Fitting an antibody to an EthD family reductase

How does an antibody cover a greasy surface with a negative charge in its midst? This site on a bacterial EthD family reductase sets a glutamate among helical phenylalanines, alanines and a methionine. Nonpolar side chains benefit from burial, whereas a carboxylate taken out of water needs polar partners. All structures and outcomes here are computed, and none comes from an experiment.

Target sequence: MIKVSVLYPKGENITFDTDYYCNKHIPLAKARFGSTCKKVEVEAGIGEEAPYIAVGNLYFESVEAFQFAFAQHEAELMGDVVNYTNATPVVQMSKVLIS

Starting antibody Fv: VH: EVQLVESGGGLIQPGGSLRLSCAASGLTGGPYRDSWVRQAPGKGLEWVSVLWLDLFTSYAGSVKGRFTISRDNSKNTLYLQMNSLRAEDTAVYYCARYFFHINEEVWGQGTTVTVSS VL: DIQMTQSPSSLSASVGDRVTITCRASQSVSNNFNWYQQKPGKAPKLLIYAINKLQSGVPSRFSGSGSGTDFTLTISSLQPEDFATYYCQQLNDNLTYTFGPGTKVDIK

This is the structural model for those sequences.
Amino acid sequence: MIKVSVLYPKGENITFDTDYYCNKHIPLAKARFGSTCKKVEVEAGIGEEAPYIAVGNLYFESVEAFQFAFAQHEAELMGDVVNYTNATPVVQMSKVLIS
Amino acid sequence: EVQLVESGGGLIQPGGSLRLSCAASGLTGGPYRDSWVRQAPGKGLEWVSVLWLDLFTSYAGSVKGRFTISRDNSKNTLYLQMNSLRAEDTAVYYCARYFFHINEEVWGQGTTVTVSS
Amino acid sequence: DIQMTQSPSSLSASVGDRVTITCRASQSVSNNFNWYQQKPGKAPKLLIYAINKLQSGVPSRFSGSGSGTDFTLTISSLQPEDFATYYCQQLNDNLTYTFGPGTKVDIK
Repeated sequence: MIKVSVLYPKGENITFDTDYYCNKHIPLAKARFGSTCKKVEVEAGIGEEAPYIAVGNLYFESVEAFQFAFAQHEAELMGDVVNYTNATPVVQMSKVLIS
Repeated sequence: EVQLVESGGGLIQPGGSLRLSCAASGLTGGPYRDSWVRQAPGKGLEWVSVLWLDLFTSYAGSVKGRFTISRDNSKNTLYLQMNSLRAEDTAVYYCARYFFHINEEVWGQGTTVTVSS
Repeated sequence: DIQMTQSPSSLSASVGDRVTITCRASQSVSNNFNWYQQKPGKAPKLLIYAINKLQSGVPSRFSGSGSGTDFTLTISSLQPEDFATYYCQQLNDNLTYTFGPGTKVDIK
């Protein structure tokens, strides 16, 4: 099981449309990835000192499953980012060691 | 205006090595996908390698194990390290960058690699 | 491995003609399917991505369609600047891309 974290940094004049992200972008991602994406979490940063305004976590069986799913849909999914934020997302793949 | 400029091509003997560079200028902020594509004289396009978002890479079977794609973000420069060159690697090599936030792809004008004895 | 064919390999057409270029993949593996235009001595230019989406700045006379193994590029009314070679490209399931062999569109 691997986790793909999409981290949206806080910054001056950075905005994040949580409603669009949860109700439009994430459903789009789930529809495109289908059963390849096993779980999704959406998190909002707590407090002004949180380095990220929001985090999206997507879970995949393997790195290879994620890579192919992302490469198939990259333009549509990443191109939708401007519709909910002006933040530049940071993306990290992680192996889940404890869950 | 975003521009990509390739360099490092030239004449090399079989078995030799070259490193191609692709310097990006203008509005260069990510996220993006970087690619190398080649075209042998009088032939069609052949995909060589791609780097997705600094996360992962892939290579055409004909170059896997010999070529390495990489990027130095501090210099806004993409590289293709080419080792164990063969005559069939003779081509014009293009770099291309796809900017996800605007759905645009920008290409360089190409650099020529000639592998011959 | 994915084999790609394009039909026709070349064609001659007049300004104003409707042009249709087809691409066939040996198997259906992804919807990451693109069309490129290349003029002699120039770098390729992305026209259509994700089967049917126009890249920014591409005129609306270009359109893409298809699914599975069969894909089509259509130019509804050919213009002088459209005489070029057109390539299809598909992402394979091993994270590699394959270009079709190209279709040359010449002035009649």

Numbering runs sequentially along each chain. Antibody residues are marked heavy-chain or light-chain, and all others belong to the target. Each mutant is built on and compared with the running best, initially the starting Fv.

Is complex formation favoured or disfavoured by heavy-chain p.Pro31Leu + light-chain p.Leu95Ser? Prediction: disfavoured. The new CDR-H1 leucine keeps proline's contact with Met78 and adds Pro89 and Val91, but the CDR-L3 serine only grazes Gln67 and Phe68, where leucine packs. Lost nonpolar coverage may outweigh the gain, though the two mutations are not separated.

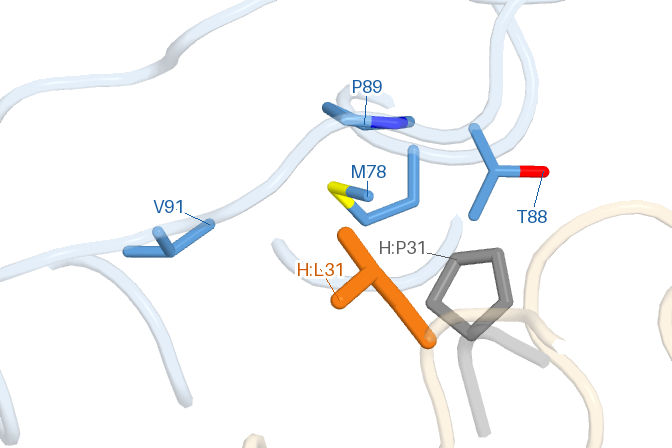
Heavy-chain p.Pro31Leu near Met78, Thr88, Pro89 and Val91, with the old side chain gray, the new one orange and target residues blue. In every panel, a dashed line is a polar contact in that particular model; the text follows the consensus of the predictions, so the two can differ.

Suppose someone swaps in light-chain p.Asn92Leu + p.Leu95Gln. Is that an upgrade for binding? Prediction: no, a large downgrade. In CDR-L3, light-chain position 92 skims Phe68 either way, while the glutamine keeps Gln67 but loses Phe68. Several heavy-chain contacts also go. Again, a polar replacement seems a poor match for that aromatic ring.

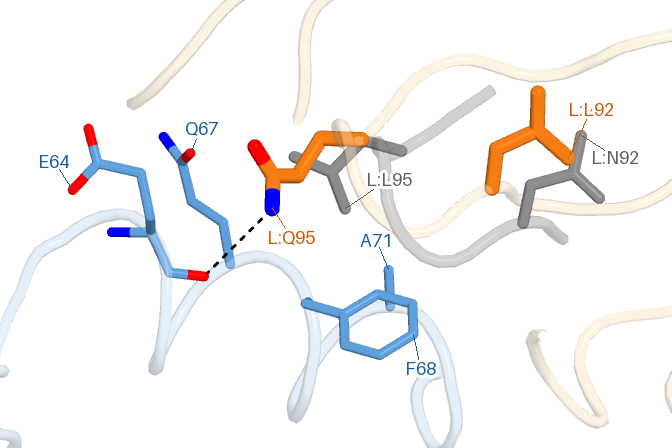
Light-chain p.Asn92Leu + p.Leu95Gln near Glu64, Gln67, Phe68 and Ala71.

How does heavy-chain p.Phe100Tyr + light-chain p.Leu91Glu affect the thermodynamic favourability of binding? Prediction: it is about unchanged. The CDR-H3 ring still lies against Glu74, Ala75 and Met78, and now hydrogen-bonds to Glu74. The CDR-L3 glutamate gives up leucine's packing with Phe68, Ala71 and Gln72 and brings a like charge near Glu74. Gain and loss may cancel, and neither mutation is kept.

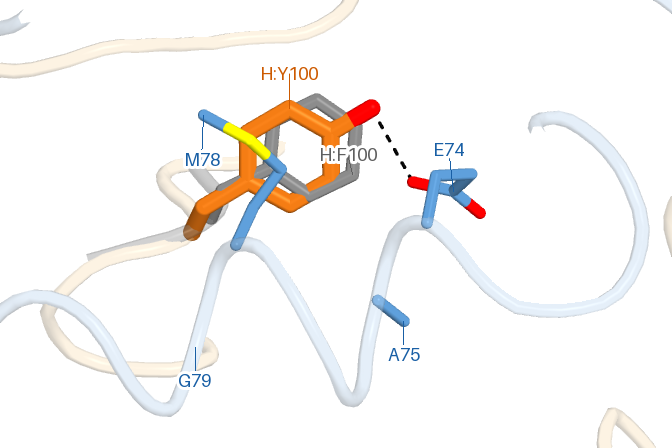
Heavy-chain p.Phe100Tyr with Glu74, Ala75, Met78 and Gly79.

Would ordering heavy-chain p.Leu55Val + p.Tyr98Leu give a better binder? Prediction: no, a worse one. In CDR-H2, leucine spans the strand residues Val91 and Met93, but the shorter valine reaches only Met93. The CDR-H3 mutation removes a faint contact with Ala75. The whole antibody also shifts, making the loss hard to assign.

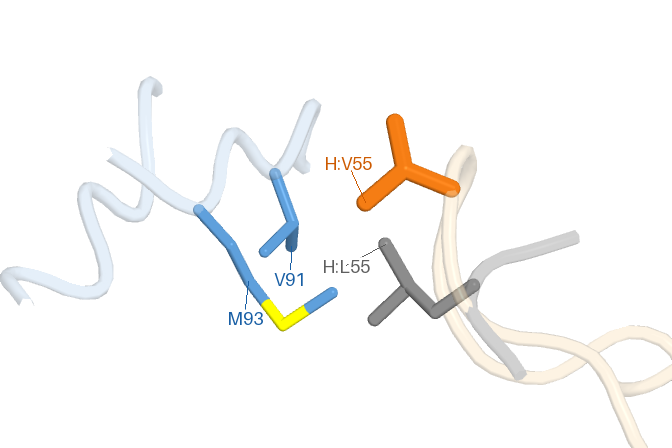
Heavy-chain p.Leu55Val beside Val91 and Met93.

Does the antibody bind better or worse after heavy-chain p.Trp52Tyr? Prediction: worse. Both CDR-H2 rings touch Phe70 and hydrogen-bond to Glu74, but tyrosine packs against Glu74 in place of Ala71, and neighbouring heavy-chain Leu53 loses Phe70. The smaller ring may cover the helix less well in this setting.

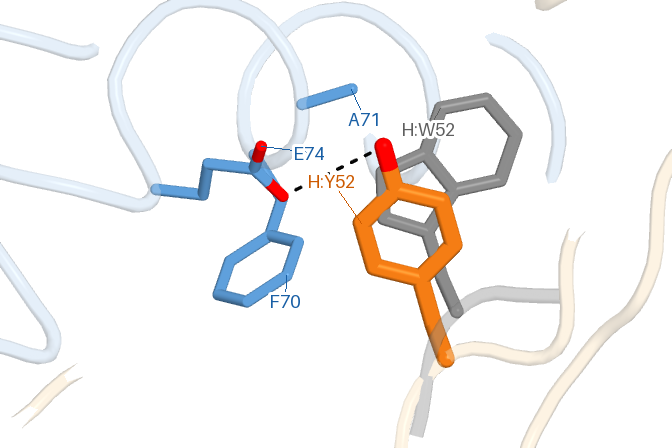
Heavy-chain p.Trp52Tyr with Phe70, Ala71 and Glu74.

Does heavy-chain p.Glu104Lys + light-chain p.Asp93Gly favour or disfavour complex formation? Prediction: neither. The CDR-H3 charge reversal occurs at a position without lasting target contact, and the CDR-L3 glycine gives up most of aspartate's contact with Phe68. Other contacts come and go. Both positions look tolerant, and the running best stands.

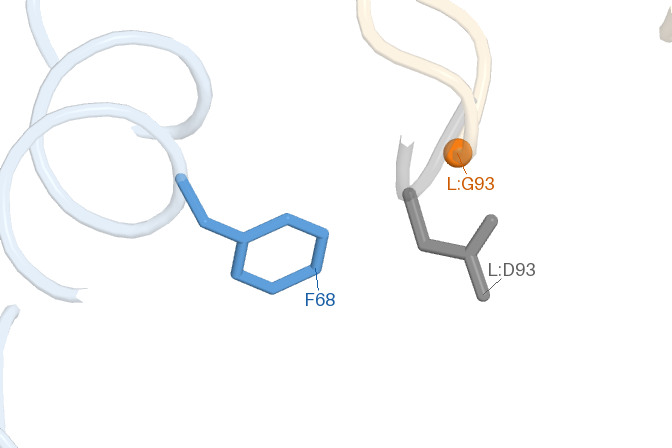
Light-chain p.Asp93Gly beside Phe68.

Would swapping in light-chain p.Asn32Leu + p.Leu91Thr upgrade binding? Prediction: no, it is a large downgrade. The CDR-L1 asparagine touches Gln72 and hydrogen-bonds to Glu74 and the Ala71 backbone, bonds a leucine side chain cannot make. Threonine in CDR-L3 offers less nonpolar surface to Phe68, Ala71 and Gln72. Either could matter, but the mutant cannot be placed reliably on the target.

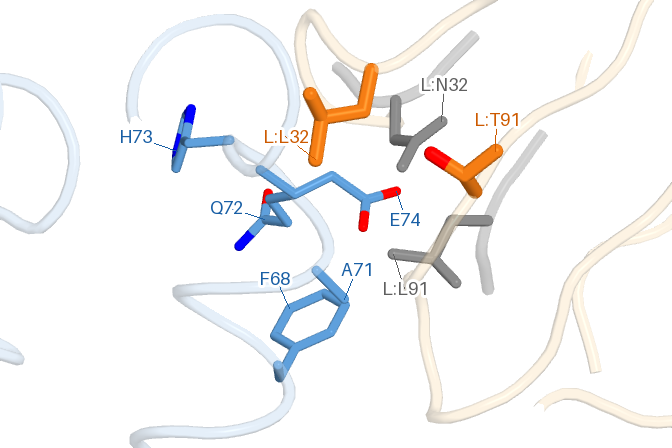
Light-chain p.Asn32Leu + p.Leu91Thr laid onto the earlier design's pose, near Phe68, Ala71, Gln72 and Glu74.

What does heavy-chain p.Leu53Asp do to the favourability of binding? Prediction: it falls sharply. This CDR-H2 leucine rests on Phe70, whereas aspartate finds no stable partner, and heavy-chain Phe56 loses Phe70 too. A carboxylate is probably ill suited to this hydrophobic patch.

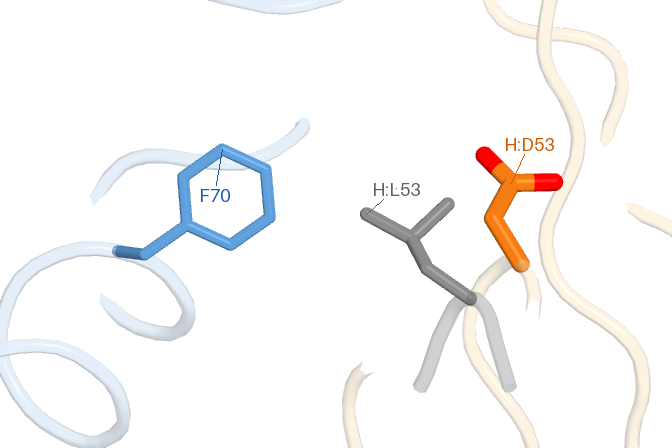
Heavy-chain p.Leu53Asp beside Phe70.

Would an order for heavy-chain p.Arg33Tyr deliver a better binder? Prediction: no, a far worse one. The CDR-H1 arginine lies against Glu74 and forms a salt bridge with it. Neutral tyrosine cannot replace that pairing, a likely cause of the loss, although the mutant's modelled position is too uncertain to show contacts.

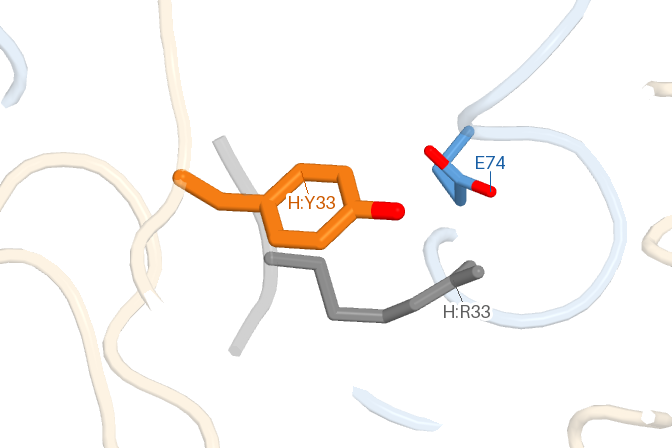
Heavy-chain p.Arg33Tyr beside Glu74.

Is binding better or worse with light-chain p.Asp93Asn? Prediction: neither, it should be similar. The amide meets Phe68 just as the similarly sized acid does, suggesting that this CDR-L3 position needs no charge. Light-chain Asn32 loses its hydrogen bond to Glu74 without evident cost. The mutation is not kept.

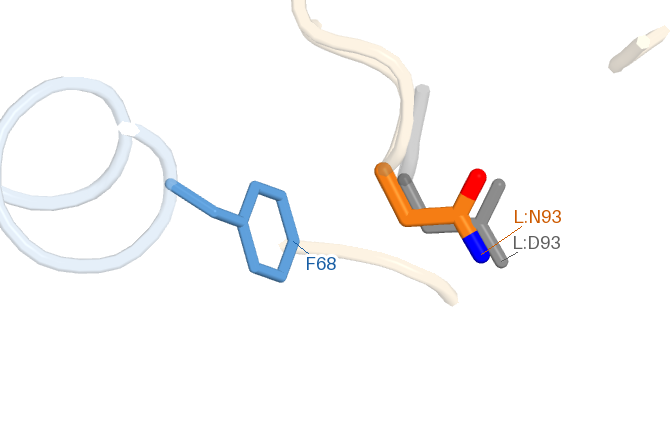
Light-chain p.Asp93Asn beside Phe68.

Is the complex favoured or disfavoured by heavy-chain p.Leu53Val? Prediction: disfavoured. Valine is nonpolar but fails to hold leucine's contact with Phe70. Together with the larger loss for aspartate, this suggests that the position needs both reach and hydrophobicity.

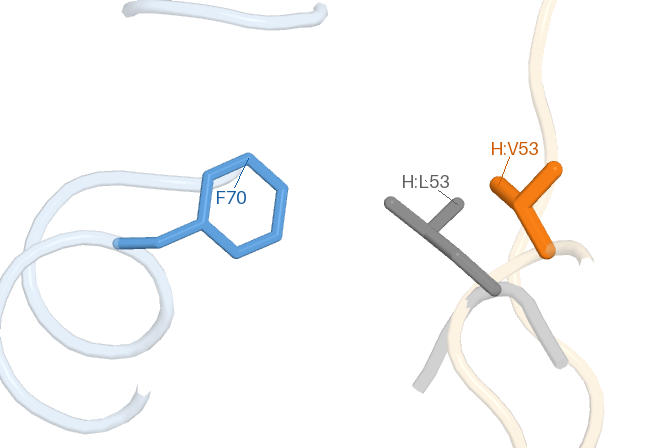
Heavy-chain p.Leu53Val beside Phe70.

Suppose heavy-chain p.Leu55Trp goes in. Is that an upgrade? Prediction: no, a large downgrade for binding. Leucine fits against Val91 and Met93, while tryptophan yields no dependable bound arrangement. The bulky indole may simply be too large for the space.

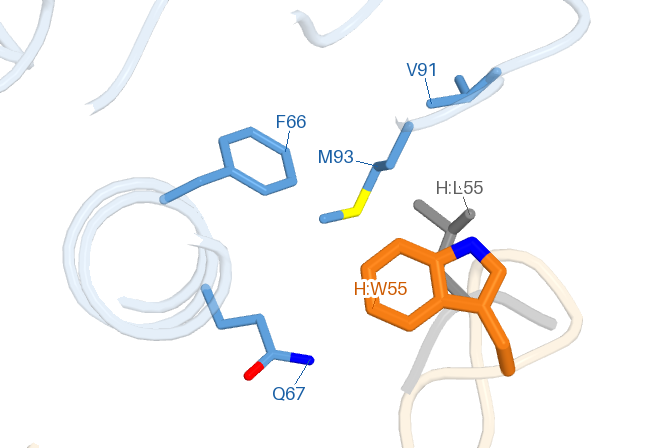
Heavy-chain p.Leu55Trp with Phe66, Gln67, Val91 and Met93.

How does the favourability of binding respond to heavy-chain p.Tyr98Lys? Prediction: it goes up, and this mutant becomes the running best. The CDR-H3 tyrosine only brushes Ala75, and lysine has no persistent contact. Elsewhere, heavy-chain Leu53 gains Met78 and light-chain Asn32 loses its bond to Glu74. These contacts do not clearly explain the gain, though longer-range attraction to Glu74 is plausible.

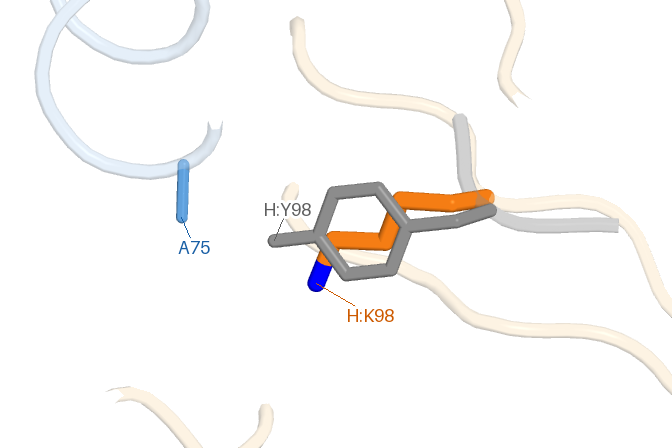
Heavy-chain p.Tyr98Lys beside Ala75.

Would ordering heavy-chain p.Trp52Tyr + light-chain p.Asn92Tyr improve on the running best? Prediction: no, it gives a worse binder. Heavy-chain Trp52 now rests on Ala71 and Glu74, and its replacement moves to Gln67 and Phe70. The light-chain tyrosine firms up a glancing contact with Phe68 and adds a backbone hydrogen bond with Gln72. However, the antibody shifts and loses packing at Met78 and Glu74, perhaps outweighing those additions.

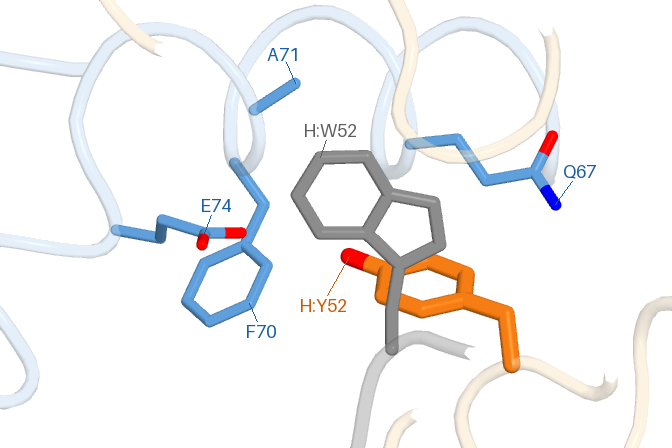
Heavy-chain p.Trp52Tyr with Gln67, Phe70, Ala71 and Glu74.

Does the antibody bind better or worse after heavy-chain p.Trp52Leu + light-chain p.Asn92Tyr? Prediction: far worse. Tryptophan's ring is gone from beside Ala71 and Glu74, and no trustworthy placement emerges. Only heavy-chain position 52 differs from the preceding mutant, suggesting that an aromatic, hydrogen-bonding side chain matters there.

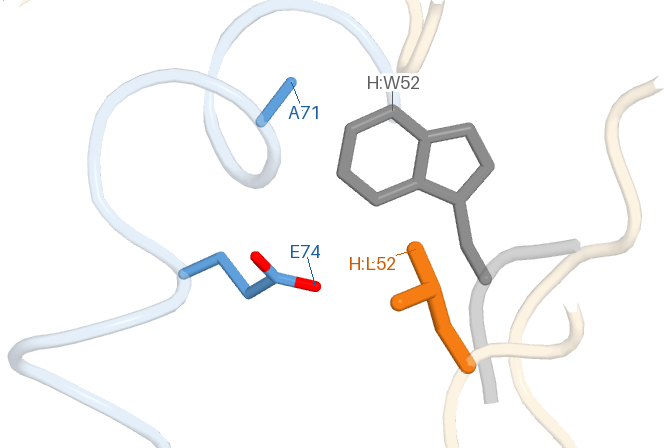
Heavy-chain p.Trp52Leu beside Ala71 and Glu74.

Is association favoured or disfavoured by heavy-chain p.Arg33Asn + light-chain p.Asn32Ser? Prediction: disfavoured. The heavy-chain asparagine loses arginine's salt bridge to Glu74. The light-chain serine merely skims Ala71, giving up the bond to its backbone and the packing with Gln72. Both replacements seem too short, and either could account for the loss.

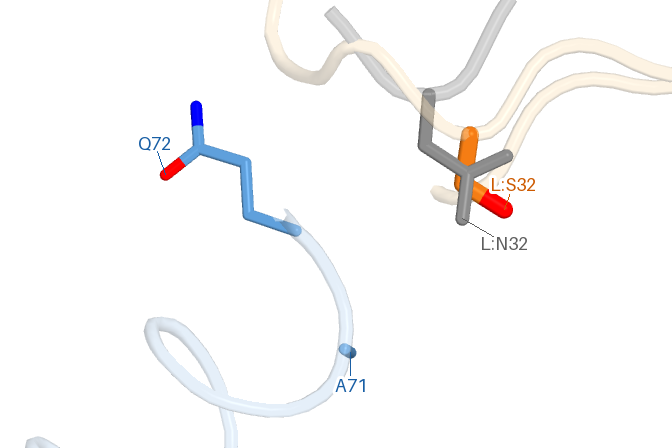
Light-chain p.Asn32Ser beside Ala71 and Gln72.

Suppose someone introduces heavy-chain p.Gly30Arg + p.Trp52Tyr. Is that an upgrade for binding? Prediction: yes, and both mutations join the running best. The CDR-H1 arginine settles against loop residue Thr88, which glycine hardly reaches, and tyrosine adds Phe70 to the contacts with Ala71 and Glu74. Heavy-chain Lys98 now forms a salt bridge with Glu74, heavy-chain Phe100 gains Thr88, and heavy-chain Tyr32 takes over Met78 from heavy-chain Pro31 and Leu53. Since this tyrosine fares worse in earlier mutants, context seems to matter, but neither mutation can be credited alone.

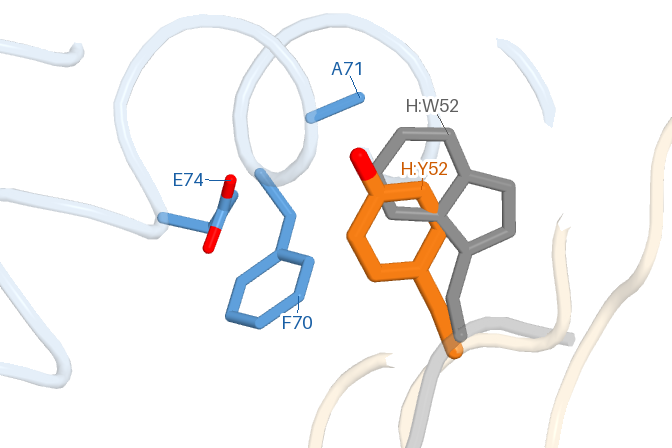
Heavy-chain p.Trp52Tyr with Phe70, Ala71 and Glu74.

The best design overall carries heavy-chain p.Gly30Arg + p.Trp52Tyr + p.Tyr98Lys. It is predicted to bind far better than the start, with a confidently modelled interface.

Final sequence: VH: EVQLVESGGGLIQPGGSLRLSCAASGLTGRPYRDSWVRQAPGKGLEWVSVLYLDLFTSYAGSVKGRFTISRDNSKNTLYLQMNSLRAEDTAVYYCARKFFHINEEVWGQGTTVTVSS VL: DIQMTQSPSSLSASVGDRVTITCRASQSVSNNFNWYQQKPGKAPKLLIYAINKLQSGVPSRFSGSGSGTDFTLTISSLQPEDFATYYCQQLNDNLTYTFGPGTKVDIK

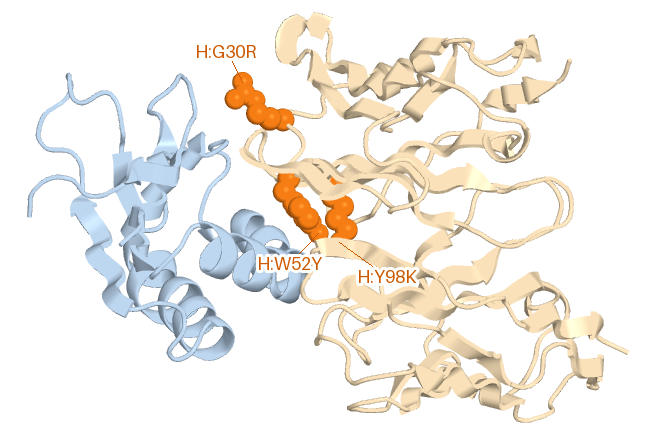
The final complex, with the target pale blue, the antibody pale orange and side chains that differ from the start as orange spheres.

For this target, the predictions favour positive charge at Glu74, surrounded by closely fitted nonpolar packing. Heavy-chain Arg33 and Lys98 supply the charge. Heavy-chain position 52 suits an aromatic ring, with tyrosine favoured over tryptophan only in the design also carrying heavy-chain Arg30 and Lys98. Leucine is preferred at heavy-chain positions 53 and 55, which with heavy-chain Phe56 cover Phe70, Val91 and Met93. Heavy-chain Arg30, Phe100 and His101 engage the loop from Thr85 to Pro89, though their separate contributions are untested.

Paired mutations suggest keeping the amide of light-chain Asn32 for the Ala71 backbone and the hydrocarbon of light-chain Leu95 for Phe68, while light-chain position 93 looks forgiving. The predictions argue against removing the arginine that pairs with Glu74, putting an acid beside Phe70, shortening the CDR-H2 leucines or crowding Val91 and Met93 with tryptophan.